User: What is the target, and where does the binder sit?

Target: MSCKSEFLKKYMHKVVNDLPSCPCAYPTEVAYSTAEIYDRIKQKNFRWKDASGPKEKLEIYKPTARYCIRSMLSLESTTLAAQHCCYDDNMQLITRGKGAGTPNLISIEFSAELHYKVDILPWIICKGDWSRYNEARPPNNGQKCTENPSDEDYYKQFQEAREY

Starting binder: MSEYKRLLLEKLDRFFDDAIERFEAALRDPGLPERRRRQIEALLKFMPQIQSDQIELVARSDISEETIRRAIRALR

Modelled complex:
């Protein structure tokens, strides 16, 4: 089953350049409020909001992720996109595989309904084929965090994805 | 093509048509903040192509009725 969009790959490349890089560790202050974190690559501060609650249904959409965050829209945002980062039980960034966060083309802050139809529906239609989904929406590791999961676990996930 | 898949395609196509119309109407509002205007204009340049890609994704995929029902429920 093919779950790809050549247009989306091109458009996502344009929008992700202005998004912040994912922190290597889950910023625990987001559990209580928004967090403002300096991004050394973009050389400015970004605000982040927790995305770990039950409504996120992580066990379905980002299996193996325990926590997630989303970047918030700002007055200086040129697009309606948001960065999305997910973390394992040890609060370490998941950089690849089925639990890795993936950028949202449409921030839920702008429109939850449009976000679901543009960002979530393709994942549902493709039965969680994260390997094809991630081609158009590549997980961010601009901070060069330690690869997670390990090569062995990643290969196993990749083999499982091919079987669907 | 199953009846559920046809229903999903119709709902999705109508949603995007309606969204495009709403955004075009918002751009005609002189009170719309300029930053929001630029964001909506950028999105509208690509909305018809996003719509076409989503419709093609659904139409070309070999989707079970269970997956289609799940997708319809998620769309609410």
């Amino acid at each position: 089953m093919s779950c790809k969009s050549e247009f989306l790959k091109k458009y996502m490349h344009k929008v992700v350049n202005d998004l912040p890089s994912c922190p290597c560790a889950y910023p625990t202050e987001v559990a209580y409020s928004t967090a403002e974190i300096y991004d050394r690559i973009k050389q400015k501060n970004f605000r982040w909001k927790d995305a770990s609650g039950p409504k996120e249904k992580l066990e379905i959409y980002k299996p193996t992720a325990r926590y997630c965050i989303r970047s918030m829209l700002s007055l200086e945002s040129t697009t309606l996109a948001a960065q999305h980062c997910c973390y394992d039980d040890n609060m370490q960034l998941i950089t690849r595989g089925k639990g890795a966060g993936t950028p949202n083309l449409i921030s839920i802050e702008f429109s939850a309904e449009l976000h679901y139809k543009v960002d979530i529906l393709p994942w549902i239609i493709c039965k969680g084929d994260w390997s094809r989904y991630n081609e158009a929406r590549p997980p961010n590791n601009g901070q060069k965090c330690t690869e997670n999961p390990s090569d062995e676990d990643y290969y196993k996930q990749f083999q499982e994805a091919r079987e669907y | 093509m199953s009846e559920y898949k046809r229903l999903l395609l119709e709902k999705l196509d109508r949603f995007f048509d309606d969204a495009i119309e709403r955004f075009e109407a918002a751009l005609r509002d002189p009170g719309l903040p300029e930053r929001r205007r630029r964001q909506i204009e950028a999105l509208l340049k690509f909305m018809p192509q996003i719509q076409s890609d989503q419709i093609e994704l659904v139409a070309r995929s070999d989707i079970s009725e269970e997956t289609i029902r799940r997708a319809i429920r998620a769309l609410r």

Advisor: The target is an AMOP domain-containing protein, possibly a single domain of it. Its site combines hydrophobic residues, including Phe7, Leu80, Phe110, Leu114 and Ile125, with charged Glu113 and Lys117. The 76-residue minibinder covers it mainly with the first two of its three helices. All structures and effects here are computed predictions, with no binding measurements behind them.

User: What does the binder mutation F46I do?

Advisor: Phe46, in helix 2, rests against target Phe7 and Tyr11. The mutation is predicted to be advantageous, and this design becomes the parent sequence, the basis for further mutations. Ile46 keeps both partners, while binder Gln54 and Asp62 gain hydrogen bonds to target Lys117 and Lys127. A smaller side chain may let the helix settle better.

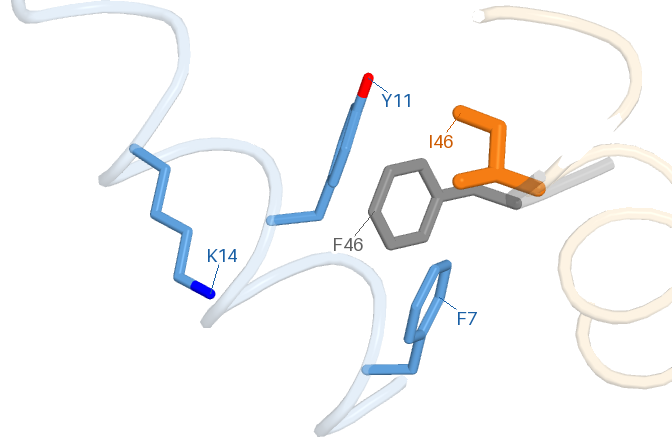
F46I beside target Phe7 and Tyr11, with the old side chain gray, the new one orange and target residues blue. Each close-up shows one of several predicted models, with close polar atoms joined by dashes; the text goes by what most predictions agree on, which may be fewer bonds.

User: And R60E/I63V?

Advisor: Arg60 in helix 2 grazes target Ser2, and loop residue Ile63 meets target Ile125. The pair is predicted to be tolerated but is not kept. Val63 preserves its contact and Glu60 has no stable partner. Binder Asp62 loses its hydrogen bond, which suggests that bond matters little.

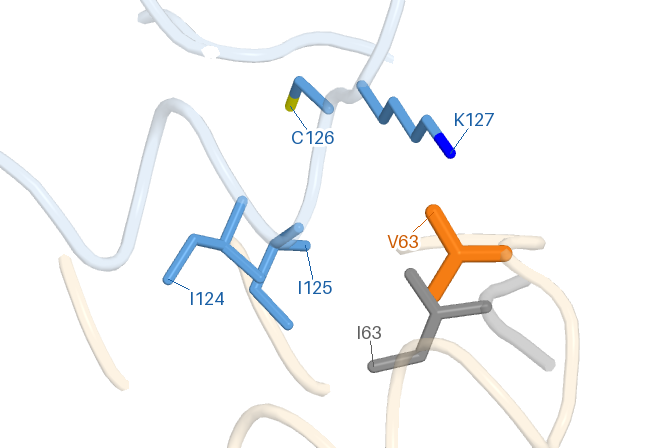
I63V near target Ile125 and Lys127.

User: What about L12M/F16S/I46W?

Advisor: In helix 1, Leu12 touches target Leu121 and Phe16 target Val118; Ile46 meets target Phe7 and Tyr11. The predicted effect is strongly negative, so the parent sequence stands. The binder cannot be placed reliably. Serine may remove hydrophobic support, or tryptophan may crowd the interface.

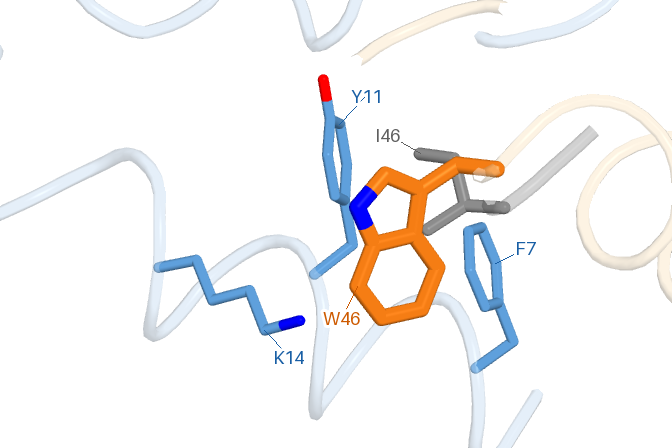
I46W with target Phe7 and Tyr11.

User: How does M47F/D62E fare?

Advisor: Met47 in helix 2 contacts target Leu114, and the backbone of loop residue Asp62 bonds to target Lys127. This round is expected to hurt and is dropped. Phe47 adds target Ile106 and Val118, while Glu62 disengages. The contacts do not clearly explain the decline.

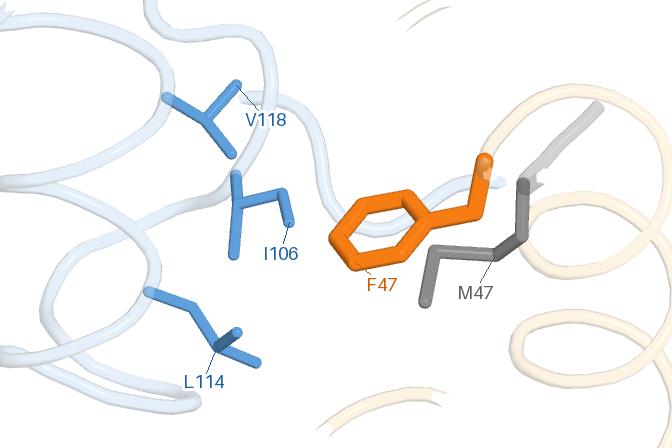
M47F among target Ile106, Leu114 and Val118.

User: What happens with F15L/I50V/I63A?

Advisor: Phe15 in helix 1 spans target Glu113, Leu114 and Lys117. Ile50 in helix 2 brushes target Phe7, Leu105 and Val118, and Ile63 meets target Ile125. The set is predicted to be very damaging and is discarded. Val50 contacts target Phe7 and Val118, but Leu15 retains only Lys117, and Ala63 hardly reaches the target. Shrinking three side chains probably buries less hydrophobic surface.

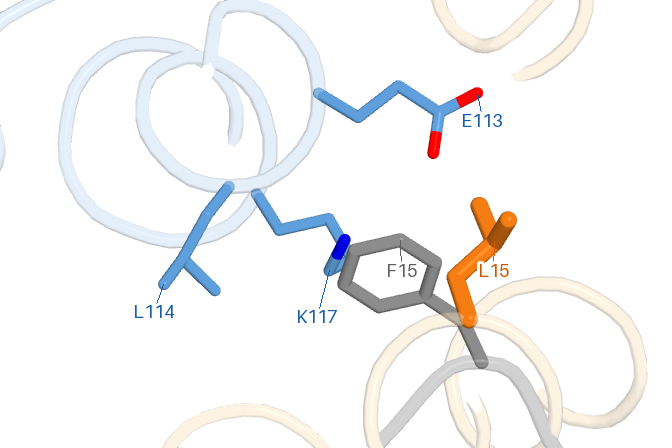
F15L against target Glu113, Leu114 and Lys117.

User: And R38N/I46R/I50F, all in helix 2?

Advisor: Arg38 lies against target Thr78, while Ile46 and Ile50 face target Phe7. The predicted effect is sharply negative, and nothing is kept. No dependable bound arrangement emerges. A charge at hydrophobic position 46 or crowding at 50 could be responsible.

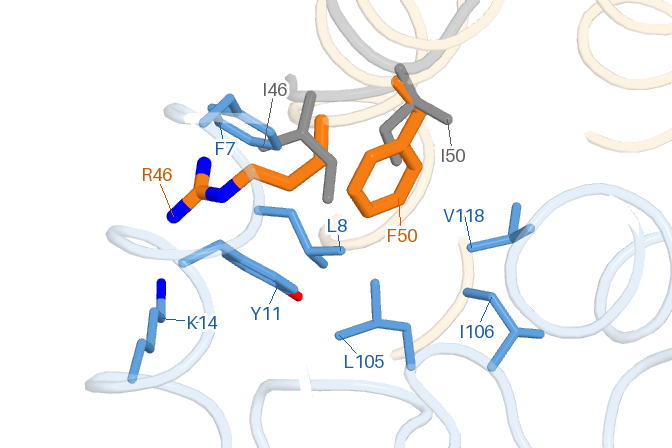
I46R and I50F near target Phe7, Tyr11 and Val118.

User: What does F15W/A74S/L75F do?

Advisor: Phe15 covers target Glu113, Leu114 and Lys117, Ala74 in helix 3 skims target Tyr116, and Leu75 in the tail touches target Lys117. The combination is expected to help and becomes the parent sequence. Trp15 adds a hydrogen bond to target Glu113. Ser74 meets target Tyr116 and bonds through its backbone to Lys117, Phe75 adds target Leu121, and binder Asp62 forms a salt bridge with target Lys127. Larger rings may better enclose the lysine's hydrocarbon stem, though no mutation can be credited alone.

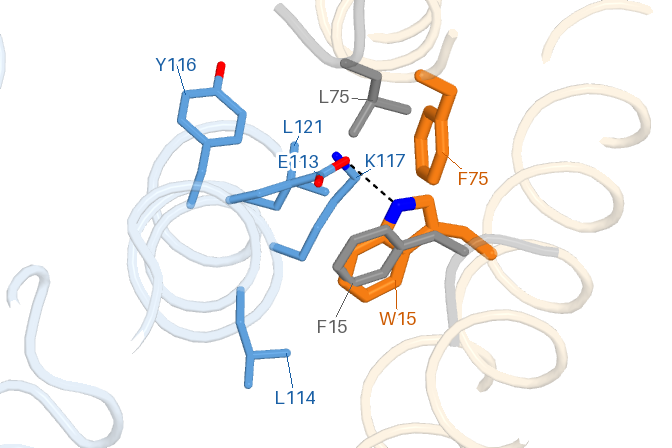
F15W and L75F around target Glu113, Lys117 and Leu121.

User: What about L43F?

Advisor: Leu43 in helix 2 nestles among target Leu80, Phe110 and Leu114. The mutation is predicted to be tolerated, leaving the parent sequence unchanged. Phe43 keeps target Leu114 and trades the others for Leu105 and Ile106, apparently an even hydrophobic exchange.

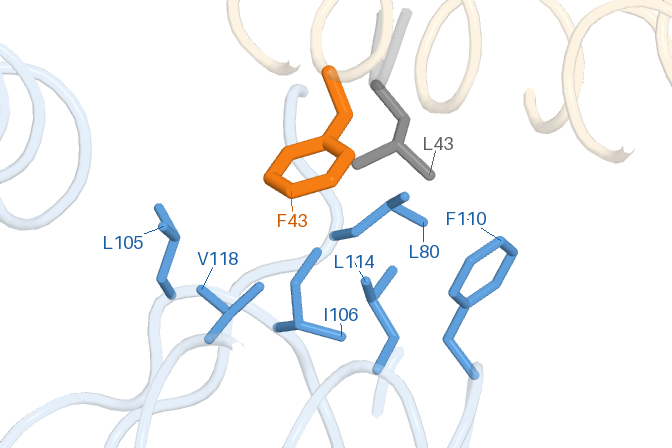
L43F among target Leu80, Leu105, Ile106, Phe110 and Leu114.

User: And R35I/S74I?

Advisor: Arg35 in helix 2 touches target Leu75 and bonds to the backbone of target Ser74. The binder's own Ser74 contacts target Tyr116 and Lys117. The predicted effect is neutral, and neither is adopted. Ile35 still touches target Leu75, while Ile74 keeps its backbone bond and reaches target Leu121. Nonpolar contact may offset the lost hydrogen bonding.

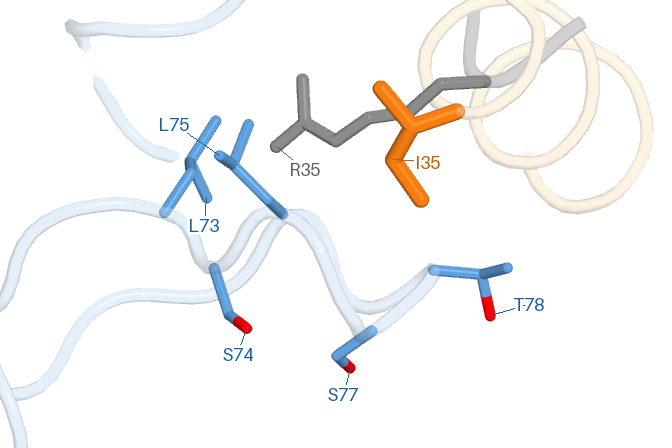
R35I beside target Ser74 and Leu75.

User: How does L12R fare?

Advisor: Leu12 now only grazes target Leu121. The mutation is predicted to be highly damaging and is rejected. Arg12 lies against that leucine but brings its positive charge close to target Lys117, making repulsion the likely cause.

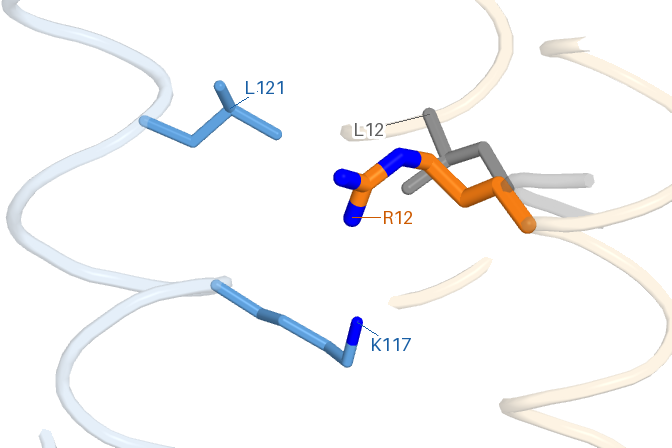
L12R near target Lys117 and Leu121.

User: What happens with R38Y/F75I/R76K?

Advisor: Arg38 touches target Thr78. In the tail, Phe75 covers target Lys117 and Leu121, and Arg76 forms a salt bridge with target Glu113. This round is expected to hurt, so the parent sequence stays. Tyr38 and Lys76 find no lasting partners, and Ile75 loses target Leu121. A looser tail may explain it.

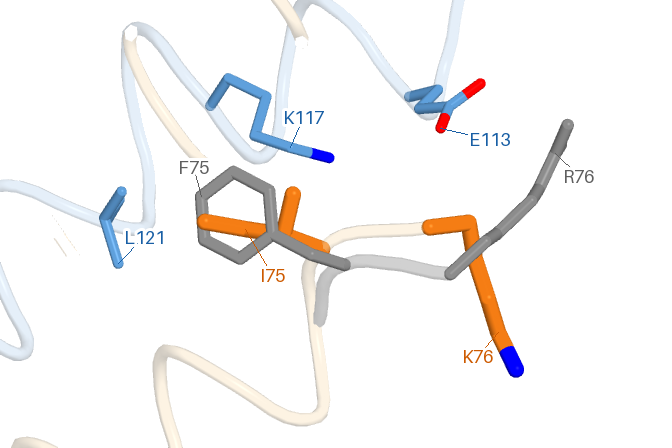
F75I and R76K with target Glu113, Lys117 and Leu121.

User: And R60Y?

Advisor: Arg60 here bonds to the backbone of target Ser2 and Lys4. The change is predicted to be tolerated but is not carried forward. Tyr60 merely brushes target Met1, so those bonds seem dispensable.

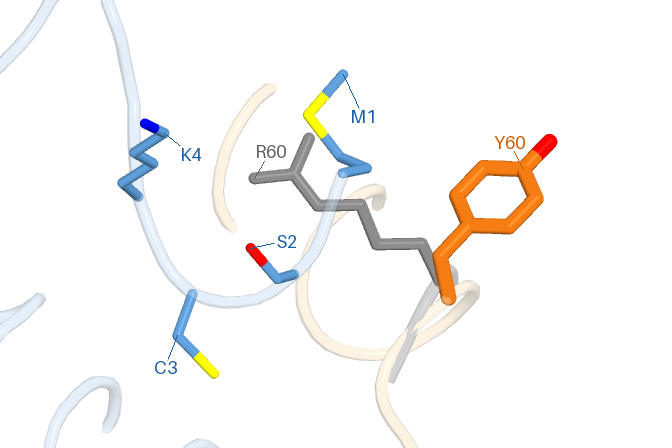
R60Y beside target Met1, Ser2 and Lys4.

User: What about L43I/I46V?

Advisor: Leu43 meets target Leu80, Phe110 and Leu114, and Ile46 meets target Phe7 and Tyr11. Little change is predicted, and the parent sequence remains. Ile43 keeps its partners, while Val46 retains only target Tyr11. Both stay hydrophobic, which may be enough.

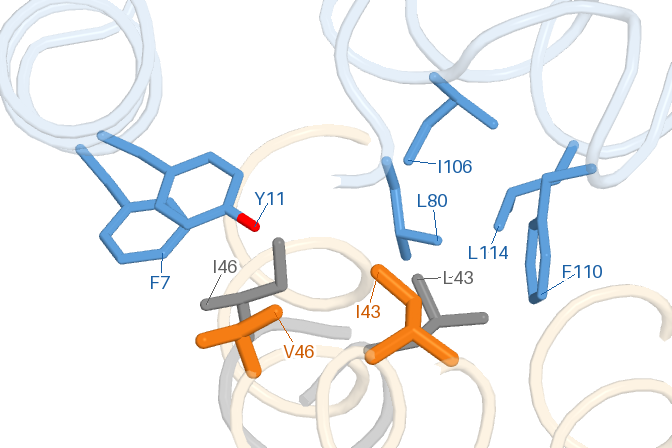
L43I and I46V facing target Phe7, Tyr11, Leu80 and Phe110.

User: What does R38T/V58W/T67Y do?

Advisor: Arg38 contacts target Thr78, Val58 in helix 2 target Ile125, and Thr67 in helix 3 target Ile124. The predicted effect is neutral, and the set is left aside. Trp58 adds target Leu121 and Tyr67 adds target Lys127, while Thr38 makes only faint contact. Losses elsewhere at target Phe110 and Pro122 may cancel the gains.

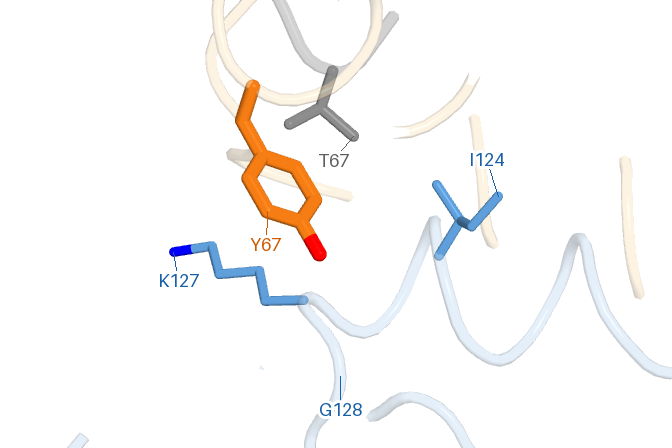
T67Y next to target Ile124 and Lys127.

User: And R38D/L43N?

Advisor: Arg38 rests on target Thr78, and Leu43 on target Leu80, Phe110 and Leu114. The pair is expected to hurt badly and is discarded. Asp38 loses contact, and Asn43 gives up target Leu114. Burying a polar amide among hydrophobic residues is probably costly, although the charge reversal may contribute.

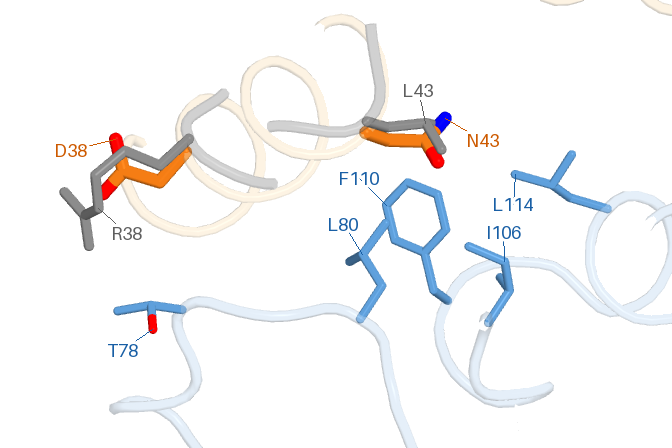
R38D and L43N near target Thr78, Leu80, Phe110 and Leu114.

User: How does A42I/L43A fare?

Advisor: Ala42 in helix 2 has no consistent partner, while Leu43 touches target Leu80, Phe110 and Leu114. The predicted effect is positive, giving a new parent sequence. Ile42 reaches target Thr79 and Leu80, and Ala43 stays on target Phe110, joined by binder Ile40. Moving bulk one position along may suit this surface, but neither mutation is tested alone.

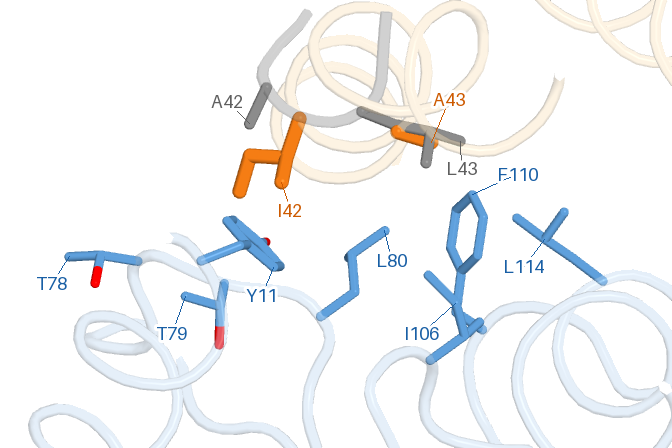
A42I and L43A with target Thr79, Leu80 and Phe110.

User: Which design is best overall?

Advisor: The one carrying F15W/A42I/L43A/F46I/A74S/L75F, which is predicted to be far better than the start and has a confidently modelled interface.

Its sequence: MSEYKRLLLEKLDRWFDDAIERFEAALRDPGLPERRRRQIEIALKIMPQIQSDQIELVARSDISEETIRRAIRSFR

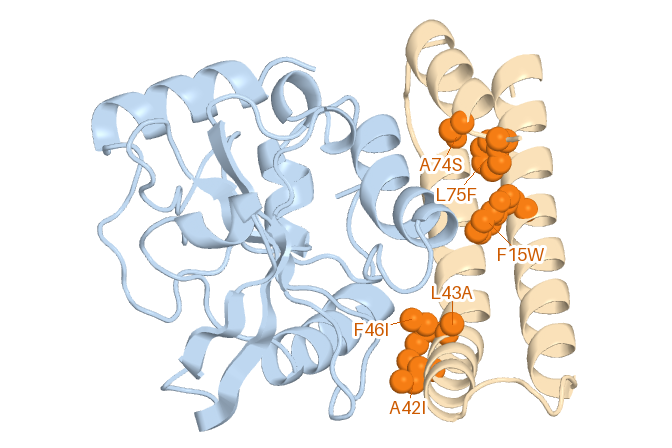
The whole complex, with the target pale blue, the binder pale orange and side chains that differ from the start as orange spheres.

User: What does this target want from a binder?

Advisor: The predictions favor a hydrophobic face along helix 2, built largely from aliphatic side chains: Ile42 on target Leu80, Ile40 and Ala43 on target Phe110, Met47 on target Leu114, Ile46 and Ile50 on target Phe7, and Leu57 and Val58 on target Ile125. They also favor aromatic rings at binder positions 15 and 75 around target Lys117, though that evidence comes from combined mutations. Binder positions 35, 58, 60 and 67 appear more forgiving, and 43 accepts several hydrophobic sizes.

The clearest thing to avoid is a positive charge at binder position 12, near target Lys117. Combined mutations also argue against polar residues at binder positions 16 and 43, bulky or charged ones at 46, and shrinking 15, 50 and 63 together.